A proline, set in a loop between a tyrosine and a methionine, marked the site on the target, a DUF6933 domain-containing protein from Brevibacillus. Beside the loop ran a helix that mixed hydrophobic side chains with aspartates. Nothing was measured at the bench: every structure and outcome described here was computed.

Target sequence: MITIQCTKKLAEELPVALSDKEKMVSQPLYRWHAHLILLNRRKCVAVMNNVTRYNFIIYGLKKADFTRFDQIFLEKISENLIADGIEQSLIQKYLHHASEATFTQTSDRSIISQLNDMILLARYDMDNNVREIGVEELNQINRLSNQYPMSKLSQIFPRDAMQHALENLSMVNP

Starting minibinder, 81 residues: SEAEEKLEEIKKDPESAQKFIIFLKRVKGIAEKAEEDEEDEEEKEQVEAMLENGSKGGDGEFIARDKVEERFELADELENQ

Predicted complex (target, then binder):
Amino acid sequence: MITIQCTKKLAEELPVALSDKEKMVSQPLYRWHAHLILLNRRKCVAVMNNVTRYNFIIYGLKKADFTRFDQIFLEKISENLIADGIEQSLIQKYLHHASEATFTQTSDRSIISQLNDMILLARYDMDNNVREIGVEELNQINRLSNQYPMSKLSQIFPRDAMQHALENLSMVNP
Amino acid sequence: SEAEEKLEEIKKDPESAQKFIIFLKRVKGIAEKAEEDEEDEEEKEQVEAMLENGSKGGDGEFIARDKVEERFELADELENQ
Repeated sequence: MITIQCTKKLAEELPVALSDKEKMVSQPLYRWHAHLILLNRRKCVAVMNNVTRYNFIIYGLKKADFTRFDQIFLEKISENLIADGIEQSLIQKYLHHASEATFTQTSDRSIISQLNDMILLARYDMDNNVREIGVEELNQINRLSNQYPMSKLSQIFPRDAMQHALENLSMVNP
Repeated sequence: SEAEEKLEEIKKDPESAQKFIIFLKRVKGIAEKAEEDEEDEEEKEQVEAMLENGSKGGDGEFIARDKVEERFELADELENQ
């Protein structure tokens, strides 16, 4: 029940054809945009939540990783939410309803534009680091990306918007 | 504007103001690097688009070109309080 709205470049790497975005059945909080990029000559996927703009980069994907991208994506959602201090009970409730994934086309130019801005900032942060990019450096970049102020968000910062949305999900769907 | 309303909320909360200062310093740094790096025209174009099209990505217009200098000055003021 999670929808991954893929750019053309990402869709070309996936082992499955995209489903029709007009037939999405997932709730909005379970819809994400995803874009394939190259960072340091490695294949990466930048993702952003349609509702909260919660976002992160999945770094260094190999060909075999794309055959199980749905599993990797869910793992990275959990890792990033934990790193942002989101309570485990909220994370588990979210993931409980995200057991199945569908892949569709993109639908929102503003989300793609914000993704490109996040990617540009991440490239800048990586270029300023003379060391090889490791787990700690990538995590710091992903934390900063969720402290990016967005006037569209009532909570201003994606981290706080995601916290708020997960709290509301727990109240509505006990 | 929604950006201006959110900026007033940010100013009132010290933790939010610190996040905003960090954000503006990153934007300033990337803009300065793009001006120095004439060889990477694609990156320069992306930075220009980010600065000029703040409204293009919806309502996230804290860094629109016509406001960015004002924002950089504000960050300096907040840091010096």

In the starting model, the binder's Phe20, Phe23 and Phe62 gathered around that proline, Pro149. The binder's first helix reached further along the target loop, while its second and third helices met the target helix between Asp117 and Asp127.

## Candidate 1: F20N

The F20N variant was predicted to bind the target far worse than the starting design, which remained the running best. Phe20, in the binder's second helix, had rested against the target's Pro149; with asparagine there, the binder could not be placed reliably. Aromatic rings pair well with proline, and a small polar amide probably could not supply the same surface.

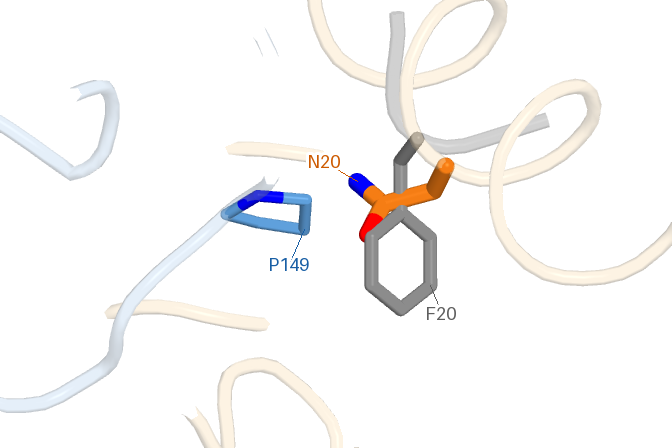
F20N beside the target's Pro149, with the old side chain in gray, the new one in orange and the target in blue. These views use one predicted model apiece and draw its polar contacts as dashes; some don't hold up in repeat predictions, and the text doesn't count them.

## Candidate 2: R26F

Relative to the running best, R26F greatly weakened the modelled association and was set aside. Arg26, also in the second helix, had lain against the target's Leu121 and Leu144 and formed a salt bridge with Asp125. The variant yielded no trustworthy arrangement of the two chains. Phenylalanine offered hydrocarbon for the leucines but no charge for the aspartate, a likely part of the loss.

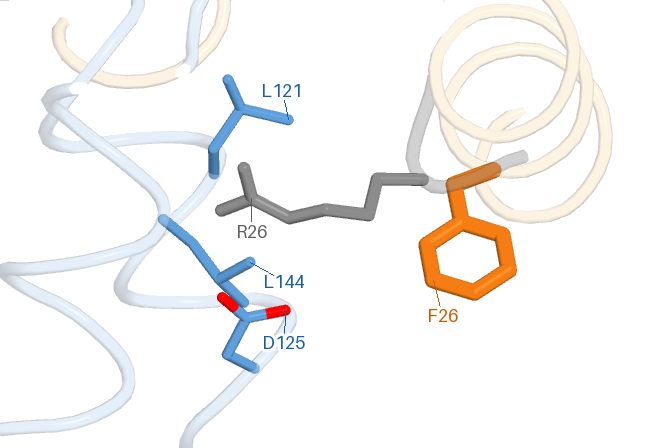
R26F, overlaid on the earlier design's pose, with the target's Leu121, Asp125 and Leu144.

## Candidate 3: E43I

The complex with the E43I variant was computed to be tighter, making this the new running best. Glu43, in the binder's third helix, had made no lasting contact with the target, whereas isoleucine grazed its Leu120. Elsewhere, the backbone of binder Gly58 gained a hydrogen bond to target Ser151. A nonpolar side chain may have suited the neighborhood of the leucine better than a carboxylate, although the direct contact was slight.

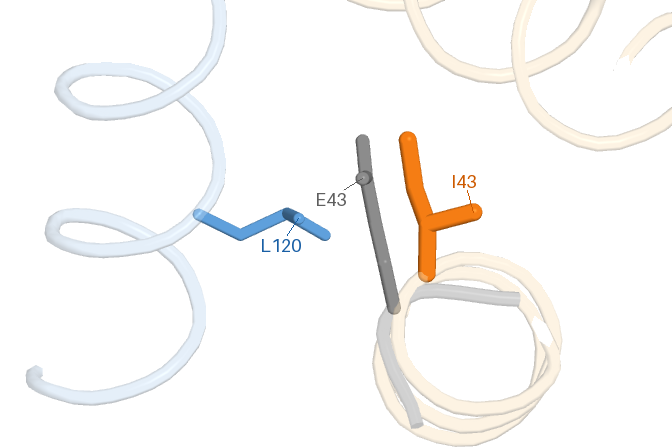
E43I with the target's Leu120.

## Candidate 4: R26K

The R26K variant was expected to bind less tightly than the running best and was not kept. Lysine preserved the salt bridge to target Asp125 and the contact with Leu121, but left Leu144 for Tyr124 and a hydrogen bond to Tyr148. The binder shifted, and its Lys19 lost a salt bridge to target Asp160. Charge alone therefore seemed insufficient; the reach and flat guanidinium group of arginine probably mattered too.

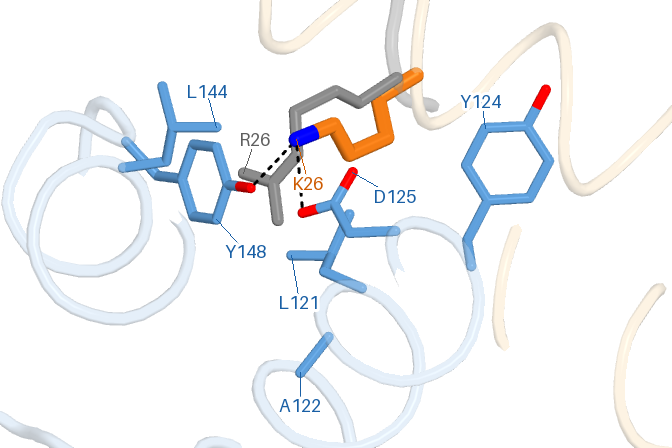
R26K among the target's Leu121, Tyr124, Asp125, Leu144 and Tyr148.

## Candidate 5: I10F

The I10F variant bound far worse in the prediction, so isoleucine stayed. From the binder's first helix, Ile10 had leaned on the target's Ile156. Phenylalanine found no steady partner, the binder moved, and its Lys6 lost hydrogen bonds to the target backbone at Ser151 and Leu153. The ring was presumably too large or differently shaped for a spot that suited an aliphatic side chain.

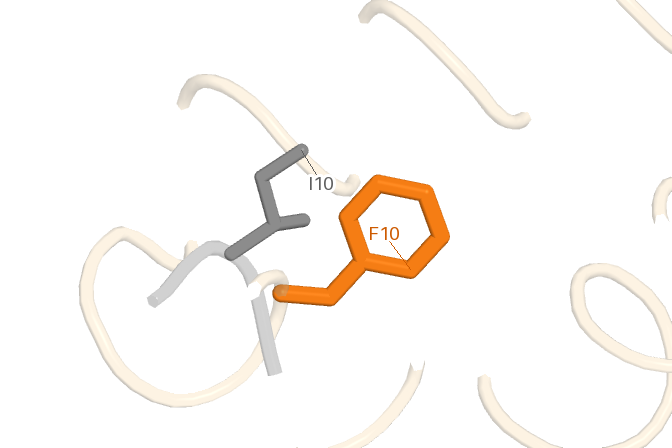
I10F, with the old binder overlaid on the new pose and no target residue near enough to draw.

## Candidate 6: K6T

K6T sharply weakened the predicted association and was dropped. Lys6, in the first helix, had hydrogen-bonded to the backbone of the target's Ser151 and Leu153 while lying along Ser151 and Ile156. No dependable pose emerged with threonine, which was probably too short to reach the loop's carbonyl groups.

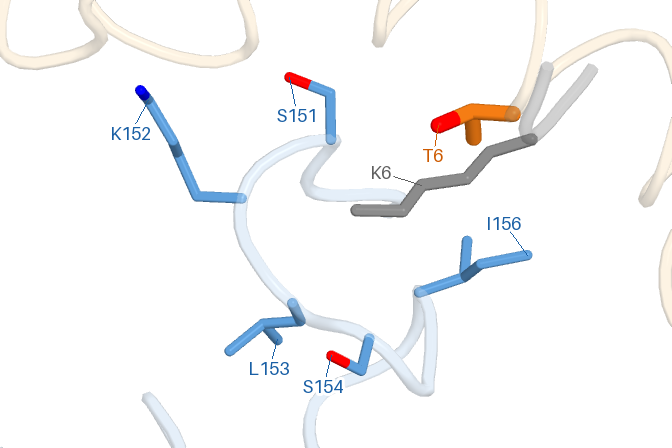
K6T with the target's Ser151, Lys152, Leu153, Ser154 and Ile156.

## Candidate 7: F62D

The modelled complex with the F62D variant was much looser, and the running best stood. Phe62, in a binder loop, had covered the target's Pro149, Met150 and Ser151. Aspartate held none of these contacts, and the binder settled differently. A small charged group, costly to strip of water, was plausibly a poor match for proline and methionine.

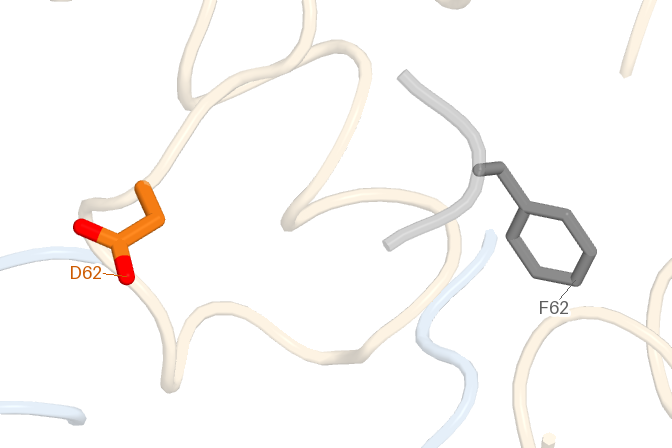
F62D, with the old binder superposed on the new pose and no target residue within drawing range.

## Candidate 8: M50N

The M50N variant was expected to bind far less tightly and was discarded. Met50, in the binder's third helix, had stretched across the target's Asp117 and Leu120; after the substitution, the binder's position became uncertain. Asparagine, shorter and more polar, probably gave up the packing against leucine, and its low helix propensity may have added to the cost.

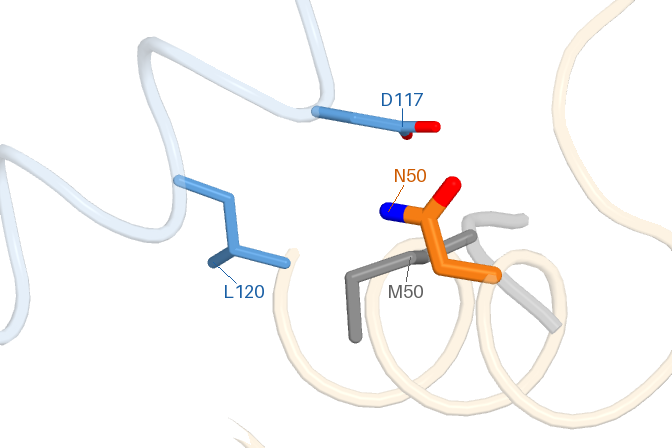
M50N, overlaid on the earlier design's pose, with the target's Asp117 and Leu120.

## Candidate 9: F23R

The F23R variant was predicted to bind far worse and went no further. Phe23, in the binder's second helix, had nestled against the target's Tyr148 and Pro149. Arginine gave no credible docking, which suggested that this pair of rings accommodated a flexible, charged side chain poorly.

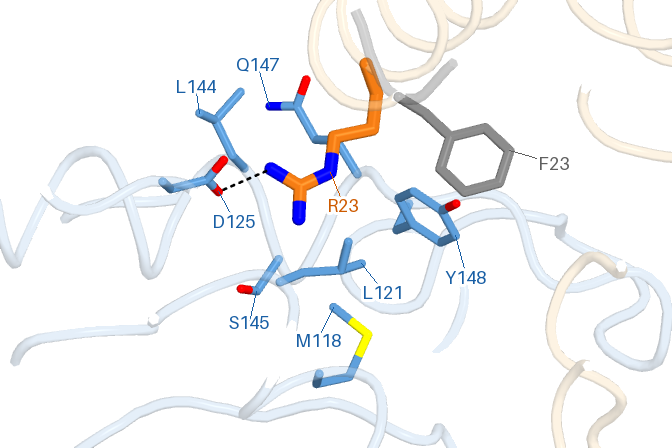
F23R with target residues including Met118, Leu121, Asp125, Leu144 and Tyr148.

## Candidate 10: K33R

K33R left the computed association essentially unaltered, and lysine was retained. At this position in the binder's second helix, either side chain lay against the target's Tyr124 and paired with Asp127, so a long cation of either kind apparently sufficed. The hydrogen bond from binder Gly58 to target Ser151 disappeared without evident penalty.

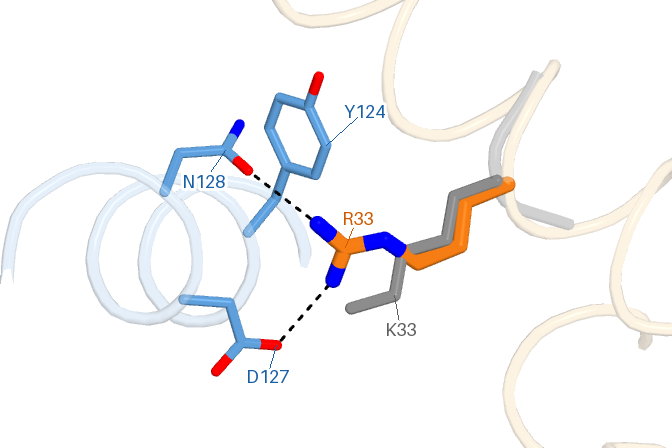
K33R with the target's Tyr124, Asp127 and Asn128.

## Candidate 11: F62Y

The complex with the F62Y variant was predicted to be far weaker, so phenylalanine stayed. Tyrosine added only a hydroxyl, yet this loop position lost its hold on the target's Pro149, Met150 and Ser151, and the binder shifted. Taken with F62D, the result implied a close nonpolar fit with little tolerance for a polar group, even on an aromatic ring.

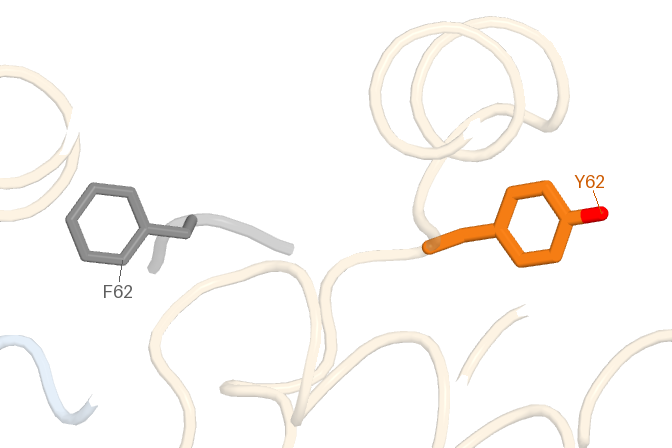
F62Y, with the old binder overlaid on the new pose and no target residue close enough to appear.

## Candidate 12: S16K

The S16K variant was expected to bind about as well as the running best and was not adopted. Serine and lysine alike touched the target's Phe157 from the binder's second helix. Binder Lys6 and Glu9 picked up contacts with target Ser154 and Ile156, respectively, while the Gly58 hydrogen bond was lost. The position appeared tolerant of both added length and charge.

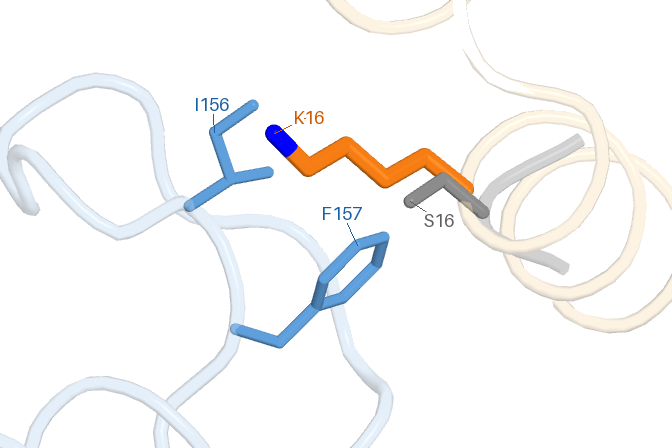
S16K with the target's Ile156 and Phe157.

## Candidate 13: A31V

The A31V variant bound better in the model, and the substitution joined E43I in the running best. Neither alanine nor valine at this second-helix position made steady contact with the target, so the contacts did not explain the gain. Better packing within the binder was one possibility.

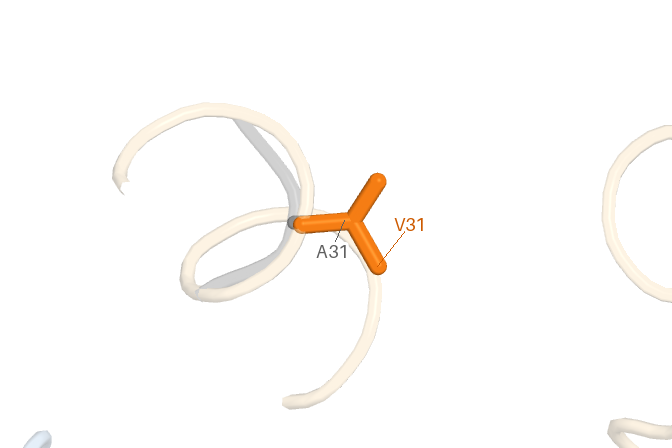
A31V, with no target residue near enough to draw.

## Candidate 14: V47A

Relative to the running best, V47A greatly weakened the predicted association and was not carried forward. Valine and alanine both only brushed the target's Leu120 from the third helix. Elsewhere, binder Lys33 came off target Tyr124, and binder Asp59 lost a salt bridge to target Arg53. The local contact could not account for so large an effect; valine may have braced the binder's helices.

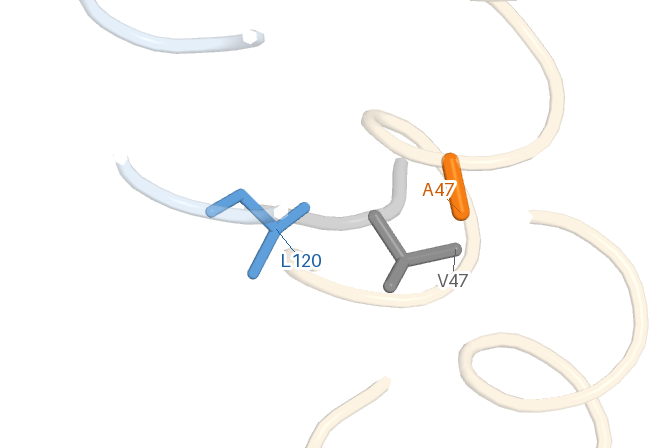
V47A with the target's Leu120.

## Candidate 15: K11F

The computed complex with the K11F variant was less tight, leaving the running best unchanged. Neither residue engaged the target steadily from this first-helix position. Binder Asn53 switched its hydrogen bond from target Asp117 to Ser113, and the Gly58 bond was lost, but these indirect changes gave no clear cause.

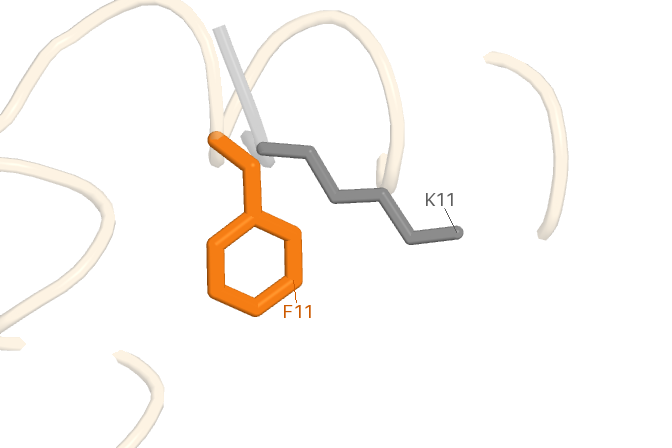
K11F, with no target residue within drawing range.

## Candidate 16: F23I

The F23I variant was expected to bind less tightly and was set aside. Isoleucine kept the second helix in touch with the target's Tyr148 and Pro149 and also reached Gln147. The penalty was milder than with arginine, suggesting that hydrophobicity met part of the need, while a flat aromatic face fitted the target's rings better.

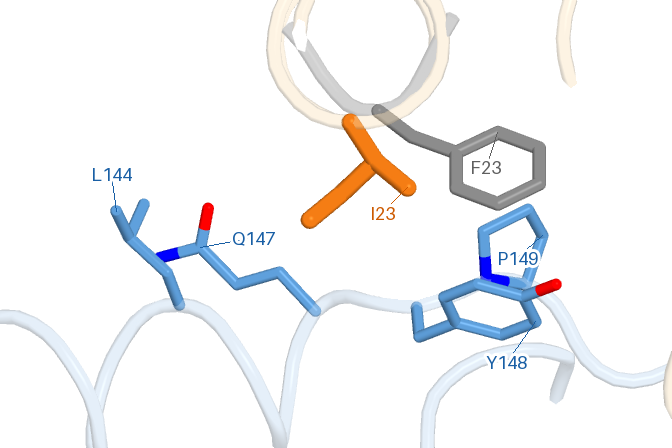
F23I with the target's Leu144, Gln147, Tyr148 and Pro149.

## Candidate 17: G60F

G60F strengthened the modelled association and entered the running best. Gly60, in the binder loop, had scarcely reached the target's Gln114. Phenylalanine lodged between Gln114, Asp117, Met118 and Leu121 of the target helix and Tyr148 and Met150 of the target loop. Filling this largely nonpolar space probably outweighed the loss of the Gly58 hydrogen bond and of binder Arg26's contact with Leu121.

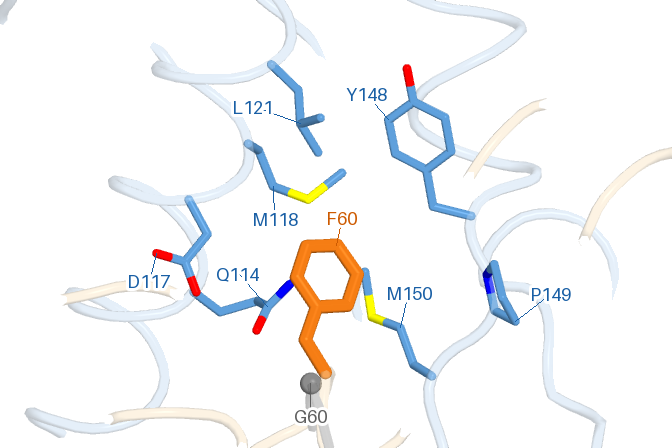
G60F among the target's Gln114, Asp117, Met118, Leu121, Tyr148, Pro149 and Met150.

## Candidate 18: E61G

The E61G variant was predicted to bind about equally well, and glutamate was kept. In the binder loop, Glu61 had formed a hydrogen bond to the target's Ser151 and a salt bridge with Lys152. Glycine bonded to Ser151 through its backbone but gave up the salt bridge, while binder Phe20 and Asp59 lost their packing against target Pro149 and Lys152, respectively. The ion pair may have contributed little, or a more flexible loop may have offset the losses.

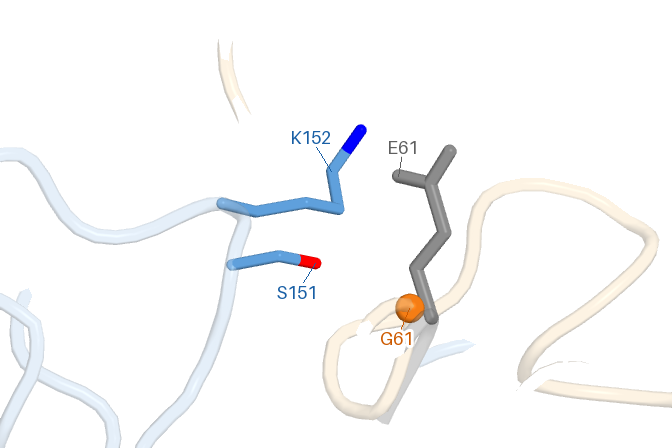
E61G with the target's Ser151 and Lys152.

## What the predictions favored

The best design overall carried E43I+A31V+G60F. It was predicted to bind far better than the start, with a confidently modelled interface.

Final sequence: SEAEEKLEEIKKDPESAQKFIIFLKRVKGIVEKAEEDEEDEEIKEQVEAMLENGSKGGDFEFIARDKVEERFELADELENQ

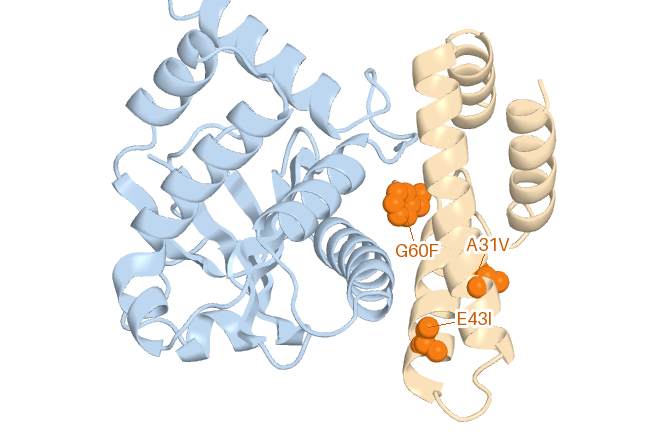
The whole final complex, with the target in pale blue, the binder in pale orange and the side chains of E43I+A31V+G60F as orange spheres.

The predictions favored a binder that surrounded the target's Tyr148, Pro149 and Met150 with phenylalanines: at positions 20, 23 and 62 around the proline, and at 60 between loop and helix. Further along the target loop, they favored the long Lys6 for hydrogen bonds to the backbone and the aliphatic Ile10 against target Ile156. The target helix was best met by Arg26 at Asp125, lysine or arginine at position 33 for Asp127, and the nonpolar Met50, Ile43 and Val47 near Leu120. Valine was also preferred at binder position 31, despite having no steady target contact, whereas positions 16 and 61 tolerated the substitutions tried.

The changes to avoid, by the same predictions, were polar or charged groups in place of the binder's Phe20, Phe23, Phe62 or Met50, shorter side chains at 6 or 47, and phenylalanine at 10, 11 or 26. Even the conservative-looking R26K, F23I and F62Y lowered predicted binding, so this target appeared to select for side-chain shape as well as chemical class.